Q: A cysteine ends a helix beside a patch of leucines on our target, a gene transfer agent family protein from Alphaproteobacteria.

The target sequence: MSKGNELCNPARGEVAITLQGRRHVLCPSFAALAAAEAEGKPILALVEEAAEGRTRLSDIAHLFHFCLVADGKERRLTPAELGEAILKSGLAEALAAYRRLLEAALCGDRKEADGG

The starting nanobody: QVQLQESGGGLVQAGGSLRLSCAASGTSGRIVLMGWYRQAPGKEREFVATINRNLNAYYADSVKGRFTISRDNAKNTVYLQMNSLKPEDTAVYYCAVVEMGPAGISSARVYWGQGTQVTVSS

In silico complex, binder last:
């Protein structure tokens, strides 16, 4: 799979979430995770906290910011805007989406068992 | 319990090269992510590079073009080739891996190496 304009396959880990009545698609590309880490908390800290049930709202908003799939019609929501939207829409759904996003990104292609 | 064995650190003059290795053993699940982080005196630990099972690698801007991360999935070993070293690369380098079991992120465990000192003299 080439980098750039390529979209993640929905069956492989794209996560949909509704924020304030609007559907958003999150793509857990490795590039998006790396960009999030360069701008914030290390990926390993995010994983540890998620495994222990200690995920912070700010970390969810930050990762969502980088994983949002651009539709070309609207500007990318900032982490602050996402945090507010998550609070208004329900933290529990956002946490579930966040956990699925991390799992999909960390596992990569589920066909890793071919001859490496 | 995953055990990490790091090697390859040391003292090198500016412009030189070092290759770090970290072998993971004792795994009961999949090692889904391997990477390198570093901590310079008086600074917080910072990201250097990570690589997933599909060999997609990502780097901090400060090392891009000079460092190359790679992994051998059969040996559960990650490497960091560090070229064109600068004094600002001086730090303790930590290997880190994420093991994920069948319950997904709830069964994920992060393991850290003890760190290896890299010192770059001018």
């Amino acid at each position: 799979m080439s980098k750039g304009n390529e979209l993640c396959n929905p069956a492989r880990g794209e996560v949909a979430i509704t924020l304030q009545g609007r559907r958003h698609v999150l793509c857990p590309s490795f590039a998006a995770l790396a960009a999030a880490e360069a701008e914030g908390k290390p990926i390993l800290a995010l994983v540890e906290e998620a495994a222990e049930g200690r995920t912070r709202l700010s970390d969810i908003a930050h990762l969502f910011h980088f994983c949002l799939v651009a539709d070309g019609k609207e500007r990318r929501l900032t982490p602050a805007e996402l945090g507010e939207a998550i609070l208004k829409s329900g933290l529990a759904e956002a946490l579930a989406a966040y956990r699925r996003l991390l799992e999909a990104a960390l596992c990569g292609d589920r066909k890793e068992a071919d001859g490496g | 319990q995953v055990q990490l064995q790091e090697s390859g650190g040391g003292l090198v003059q500016a412009g030189g090269s070092l290759r770090l290795s970290c072998a993971a053993s004792g795994t009961s699940g999949r090692i889904v992510l391997m990477g390198w982080y570093r901590q310079a005196p008086g600074k917080e630990r910072e990201f250097v590079a990570t690589i997933n099972r599909n060999l997609n690698a990502y780097y901090a801007d400060s090392v891009k073009g000079r460092f190359t991360i790679s992994r051998d999935n059969a040996k559960n070993t990650v490497y960091l080739q560090m070229n064109s070293l600068k004094p600002e690369d001086t730090a303790v380098y930590y290997c880190a891996v994420v093991e994920m079991g069948p319950a997904g992120i709830s069964s994920a465990r992060v393991y850290w190496g003890q760190g290896t000192q890299v010192t770059v003299s001018s």

How do they meet?

A: Numbering sequentially along each chain, nanobody Val32, Leu33 and Met100 gather around target Leu106, next to that cysteine, Cys107. The nanobody's framework residues Tyr37 and Trp112 cover target Leu44. All structures and binding outcomes here are computed estimates, not measurements.

Q: The first trial makes the nanobody replacements Asn54Met, Val98Trp, Ile105Leu and Ser106Asp. What happens?

A: Originally, Asn54 grazes target Gly108 and Asp109, and Val98 grazes target Leu44 and Val47. Ile105 nestles among target Val47, Arg99, Leu102 and Glu103, while Ser106 hydrogen-bonds to that arginine. Predicted affinity is far lower. No reliable pose emerges, and no single replacement can be blamed.

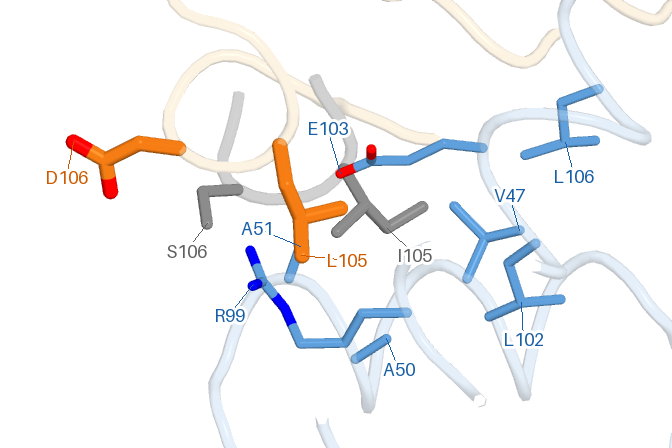
Ile105Leu and Ser106Asp on the earlier pose, with old side chains gray, new ones orange, and target residues including Val47 and Arg99 blue. Here and below, any dashes link polar atoms that lie close in one sampled model; the discussion ignores those that don't recur across predictions.

Q: What about Val98Asp alone?

A: This CDR3 valine lightly contacts target Leu44 and Val47. The replacement is predicted to be severely damaging, probably because a carboxylate sheds water at great cost beside nonpolar side chains.

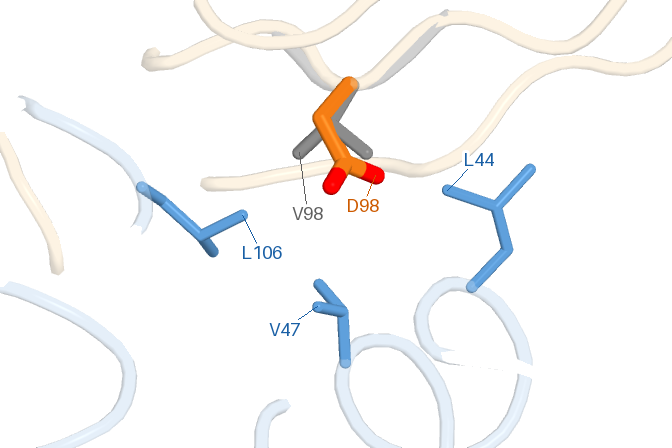
Val98Asp on the earlier pose, near target Leu44, Val47 and Leu106.

Q: And Val32Asn, in CDR1?

A: The valine rests against target Leu106. The variant ranks worse and cannot be placed confidently. A short, polar amide may cover leucine poorly.

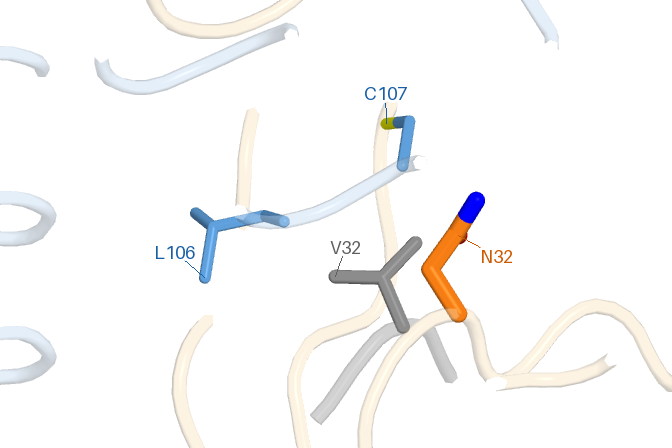
Val32Asn beside target Leu106 and Cys107.

Q: How does Ser106Phe fare?

A: The serine hydrogen-bonds to target Arg99. The calculation disfavors phenylalanine and leaves the pose uncertain. Its ring may be too bulky for this part of CDR3.

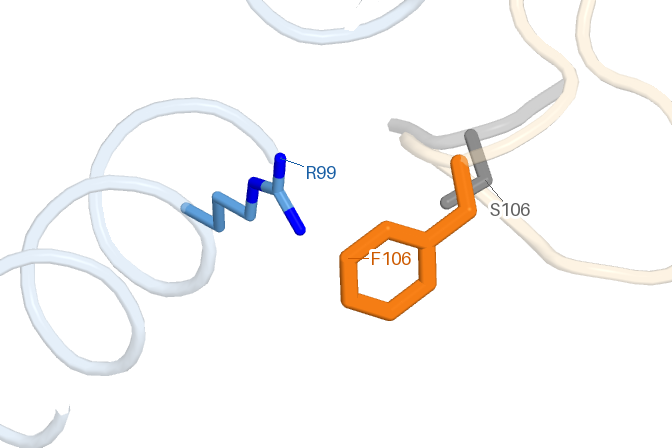
Ser106Phe beside target Arg99.

Q: What of Asn52Thr, Tyr58Phe, Tyr59Arg and Ser106Gly together?

A: In CDR2, Asn52 and Tyr59 lack steady contacts, while Tyr58 meets target Phe30 and Ala34; Ser106 has its bond to target Arg99. The combination is predicted to be advantageous and becomes the best design so far. Thr52 now lies against target Cys107 and Gly108, and Phe58 keeps target Phe30, which Arg59 brushes. Gly106 skims target Ala51, and nanobody Met100 leaves target Leu106. The threonine's new packing may help, but its effect is not isolated.

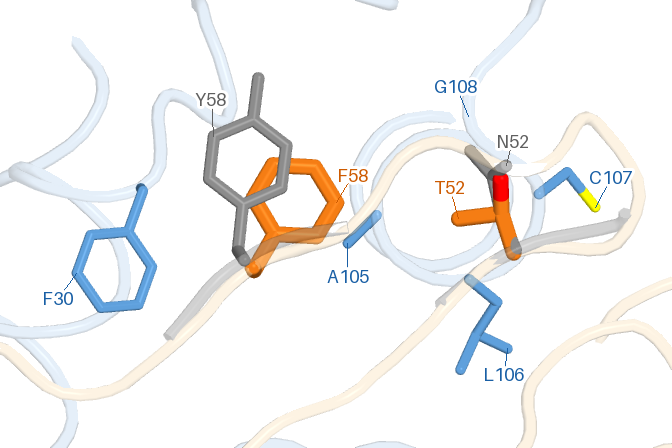
Tyr58Phe and Asn52Thr near target Phe30, Cys107 and Gly108, with the old binder laid onto the new pose.

Q: From there, what do Asn54Asp, Phe58Leu, Arg59Pro and Val98Lys do?

A: Asn54 here hydrogen-bonds to target Asp109, Phe58 and Arg59 adjoin target Phe30, and Val98 presses on target Leu44 and Leu106. This set ranks far worse, with no dependable pose. Repulsion between aspartates or a charge among leucines could contribute.

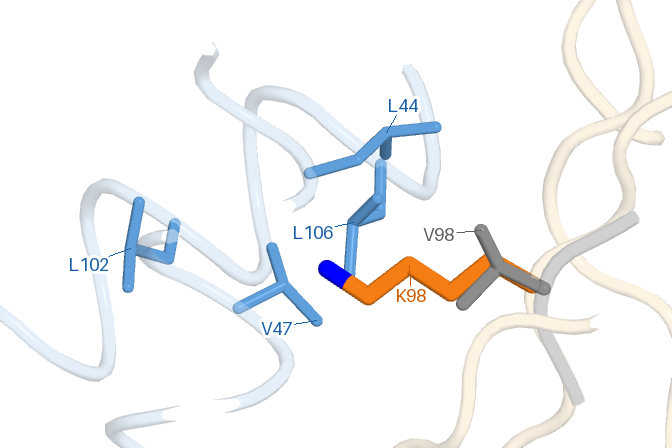
Val98Lys on the earlier pose, near target Leu44 and Leu106.

Q: And Leu33Asn, Asn56Pro, Val98Ser and Gly106Thr?

A: Leu33 and Val98 share target Leu106, while Asn56 and Gly106 just reach target Gly108 and Ala51, respectively. The calculation strongly disfavors the set. Polar groups facing leucine may be responsible, though proline and threonine also restrict the backbone.

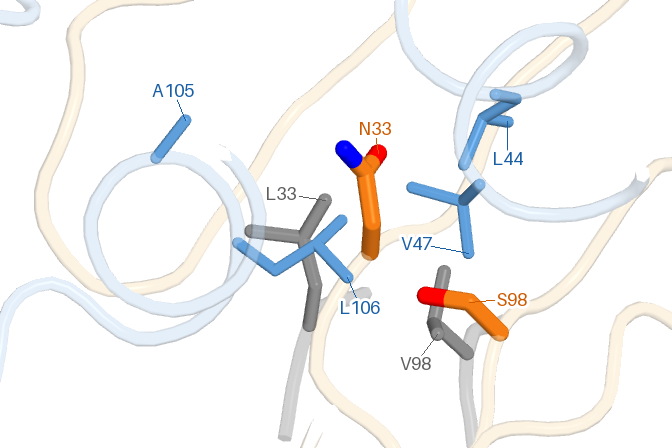
Leu33Asn and Val98Ser near target Leu44 and Leu106.

Q: What does Ile105Tyr do?

A: The isoleucine sits among target Val47, Arg99, Leu102 and Glu103, with a backbone hydrogen bond to the glutamate. Predicted affinity is much lower, and the pose is unresolved. A flat ring with a hydroxyl may fit less closely than a branched aliphatic chain.

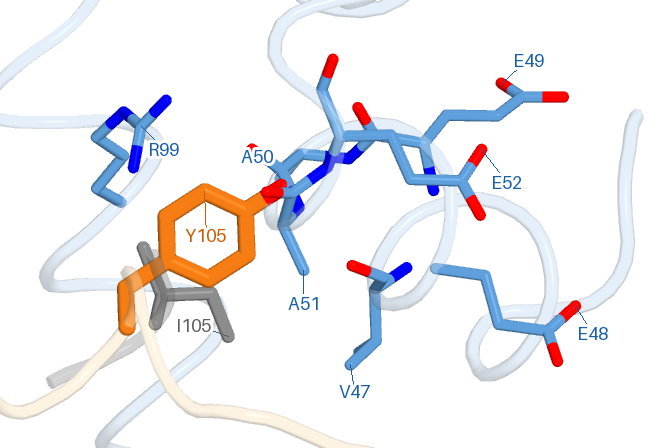
Ile105Tyr on the earlier pose, near target Val47, Ala50 and Arg99.

Q: How about Ala108Pro?

A: This CDR3 alanine only brushes target Val47 and Ala51. Proline is far inferior by the score. With so little contact to lose, a distorted loop is a plausible cause.

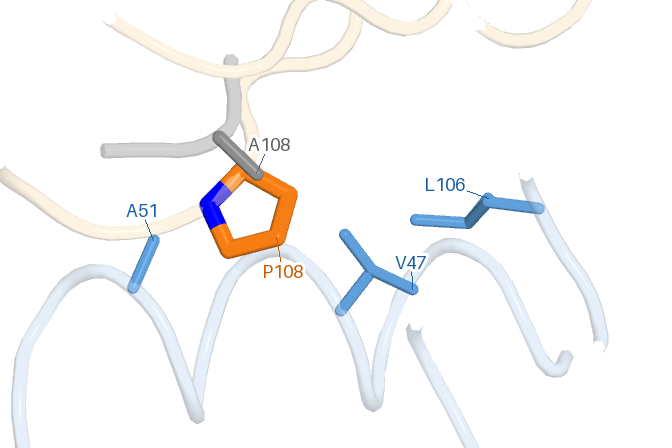
Ala108Pro on the earlier pose, near target Val47 and Ala51.

Q: What happens with Val32Lys?

A: In the best design so far, the valine contacts target Cys107. Lysine is predicted to be tolerated, ranking about the same, and is not carried forward. It lies along target Leu106 and Cys107, so its methylene chain may supply packing that asparagine cannot.

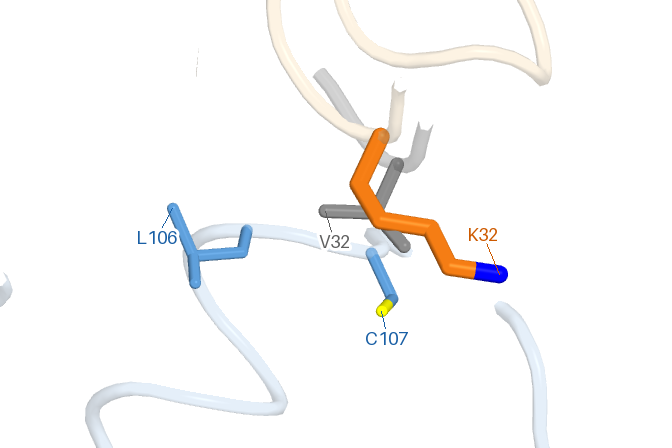
Val32Lys beside target Leu106 and Cys107.

Q: And Val110Asn?

A: This CDR3 valine leans on target Glu48. The variant ranks far worse, with no trustworthy placement. Although glutamate is charged, its carbon stem and nearby target Leu44 probably suit a nonpolar partner.

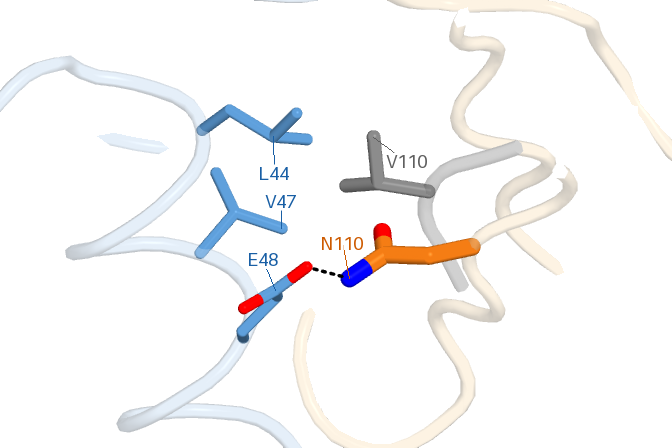
Val110Asn near target Leu44, Val47 and Glu48.

Q: Suppose Val32Ile, Leu33Ile, Val98Asp and Val110Tyr come together?

A: On the target, Val32 meets Cys107, Leu33 meets Leu106, Val98 spans Leu44 and Leu106, and Val110 meets Glu48. The combination is predicted to be very damaging. Asp98, already disfavored alone, could be enough to explain it.

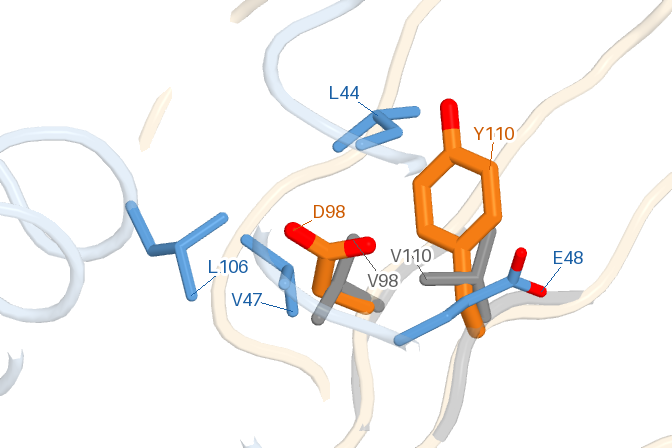
Val110Tyr and Val98Asp on the earlier pose, near target Leu44, Glu48 and Leu106.

Q: What about Ile105Ala?

A: The isoleucine bridges target Val47 and the helix bearing Leu102. Alanine is strongly disfavored by the calculation. A lone methyl group presumably leaves that space unfilled.

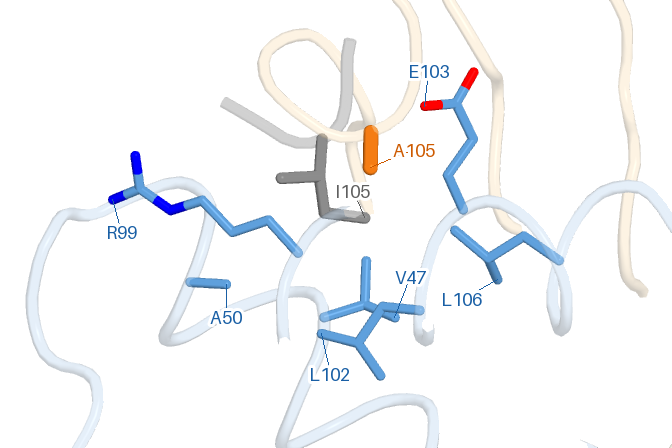
Ile105Ala among target Val47, Arg99, Leu102 and Glu103.

Q: How does the trial with Leu33Tyr, Asn56Arg, Gly104Tyr and Ile105Trp go?

A: Leu33 contacts target Leu106, Asn56 and Gly104 graze target Gly108 and Glu103, respectively, and Ile105 occupies its usual niche. The variant is inferior by the score. Tyr33 adds target Leu44, Trp105 adds target Ala50, and Arg56 hydrogen-bonds to the backbone of target Arg110 and meets Ala113. Tyr104 finds no steady partner. The added contacts do not explain the decline, though losing the backbone bond to target Glu103 might.

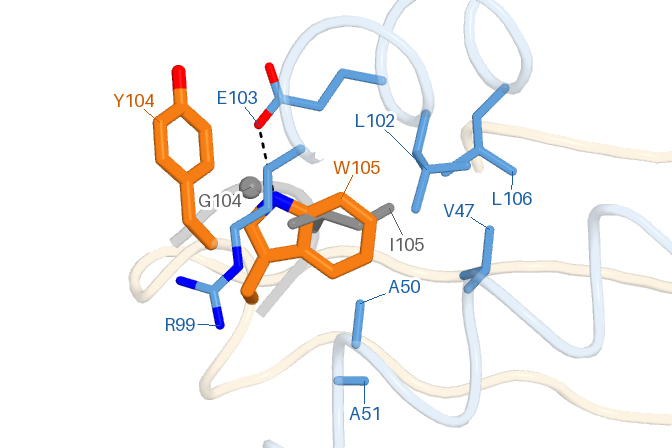
Ile105Trp and Gly104Tyr near target Val47, Ala50, Arg99 and Glu103.

Q: And Asn56Gln, Gly104Phe, Ile105Leu and Val110Ile?

A: Asn56 and Gly104 make those same glancing contacts, Ile105 lodges by target Leu102, and Val110 touches target Glu48. Predicted affinity is far lower, with no clear pose. Altered branching or the loss of a flexible glycine may upset CDR3, but the effects cannot be separated.

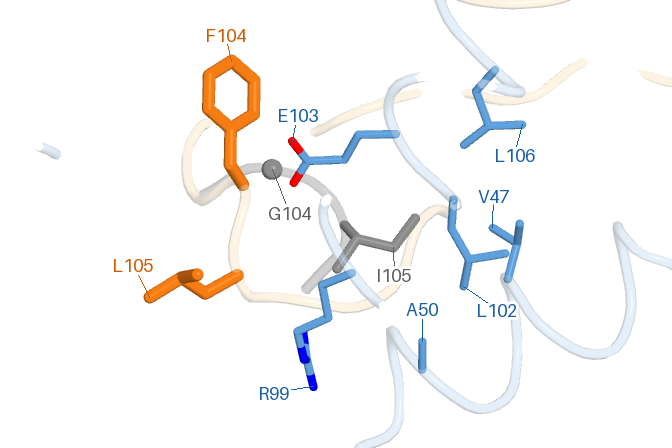
Ile105Leu and Gly104Phe on the earlier pose, near target Val47, Leu102 and Glu103.

Q: What does Leu33Phe do?

A: The leucine rests on target Leu106. Phenylalanine is favored by the calculation and joins the best design so far. Its ring reaches both target Leu44 and Leu106, probably covering the hydrophobic patch more fully. Tyrosine reaches the same pair, but its companion replacements obscure its own effect.

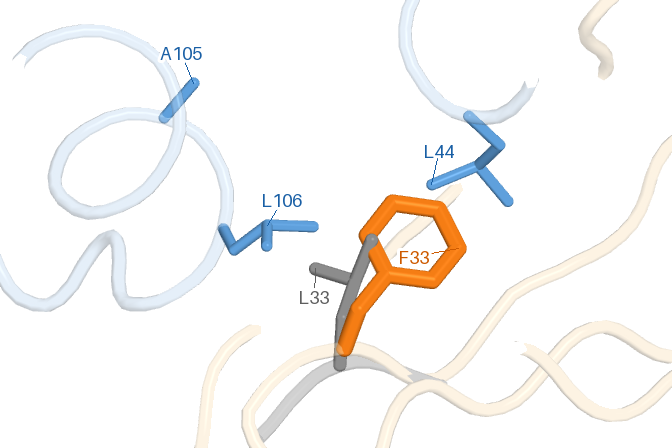
Leu33Phe near target Leu44, Ala105 and Leu106.

Q: On that background, what of Asn54Gly, Gly106Trp, Ser107Ile and Val110Ala?

A: Asn54 skims target Asp109, Gly106 skims target Ala51 and Arg99, Ser107 has no steady contact, and Val110 meets target Glu48. The set ranks much worse and has no convincing pose. Bulk at nanobody position 106 or reduced packing at 110 could contribute.

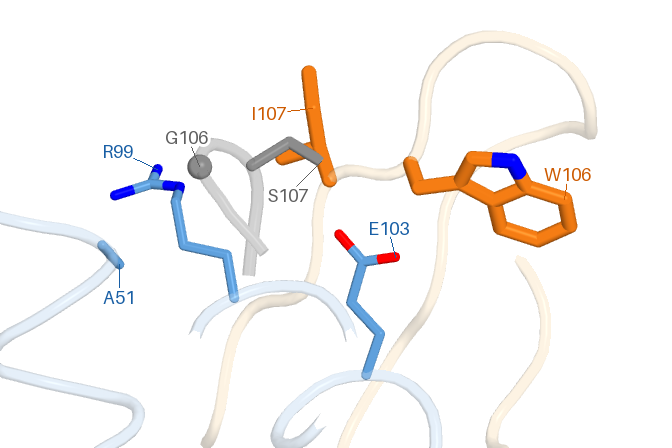
Gly106Trp and Ser107Ile on the earlier pose, near target Ala51, Arg99 and Glu103.

Q: And Gly101Ser?

A: This CDR3 glycine has no stable contact with the target. Serine is superior by the score and is kept, although it makes none either. Elsewhere, Ile105 gains target Ala50, Tyr37 loses its hydrogen bond to target Glu37, and Val98 loses its packing against target Leu44. The contacts offer no clear explanation; serine may bias the loop's shape.

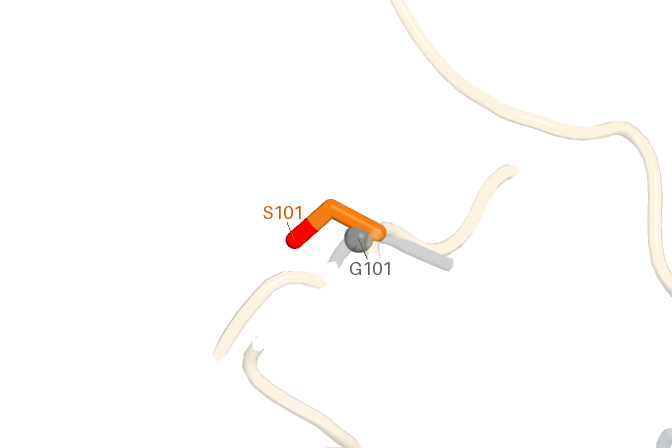
Gly101Ser, with no target residue close enough to draw.

Q: Which design ranks best overall?

A: The one carrying Leu33Phe, Asn52Thr, Tyr58Phe, Tyr59Arg, Gly101Ser and Ser106Gly. It ranks far better than the start, and its interface is predicted with moderate confidence.

Its sequence: QVQLQESGGGLVQAGGSLRLSCAASGTSGRIVFMGWYRQAPGKEREFVATITRNLNAFRADSVKGRFTISRDNAKNTVYLQMNSLKPEDTAVYYCAVVEMSPAGIGSARVYWGQGTQVTVSS

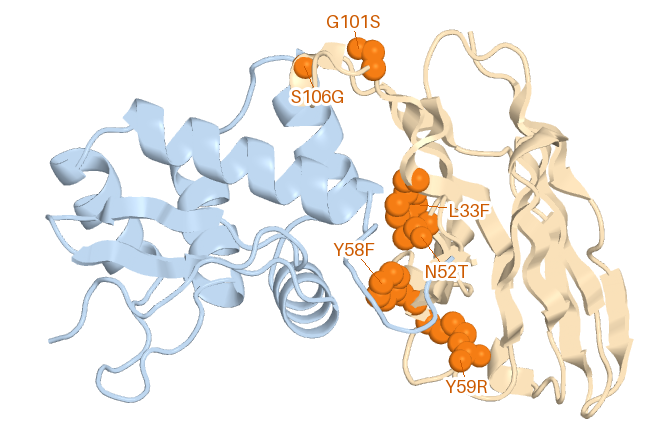
The final complex, with the target pale blue, the binder pale orange and the changed side chains as orange spheres.

Q: What does this target want from a binder?

A: The predictions favor closely fitted, nonpolar cover for target Leu44 and Leu106, supplied by an aromatic Phe33 and compact Val98 and Val110, alongside framework Tyr37 and Trp112. They favor keeping nanobody Ile105 between target Val47 and Leu102, with its backbone bond to target Glu103. Nanobody position 32 accepts valine or lysine, both offering a hydrocarbon surface.

In CDR2, Thr52 against target Cys107 and Phe58 against target Phe30 are favored as part of a group with nanobody Arg59 and Gly106. Nanobody Ser101 is favored without direct contact.

The predictions argue against charge at nanobody position 98, asparagine at 32 or 110, alanine or tyrosine at 105, bulk at 106 and proline at 108.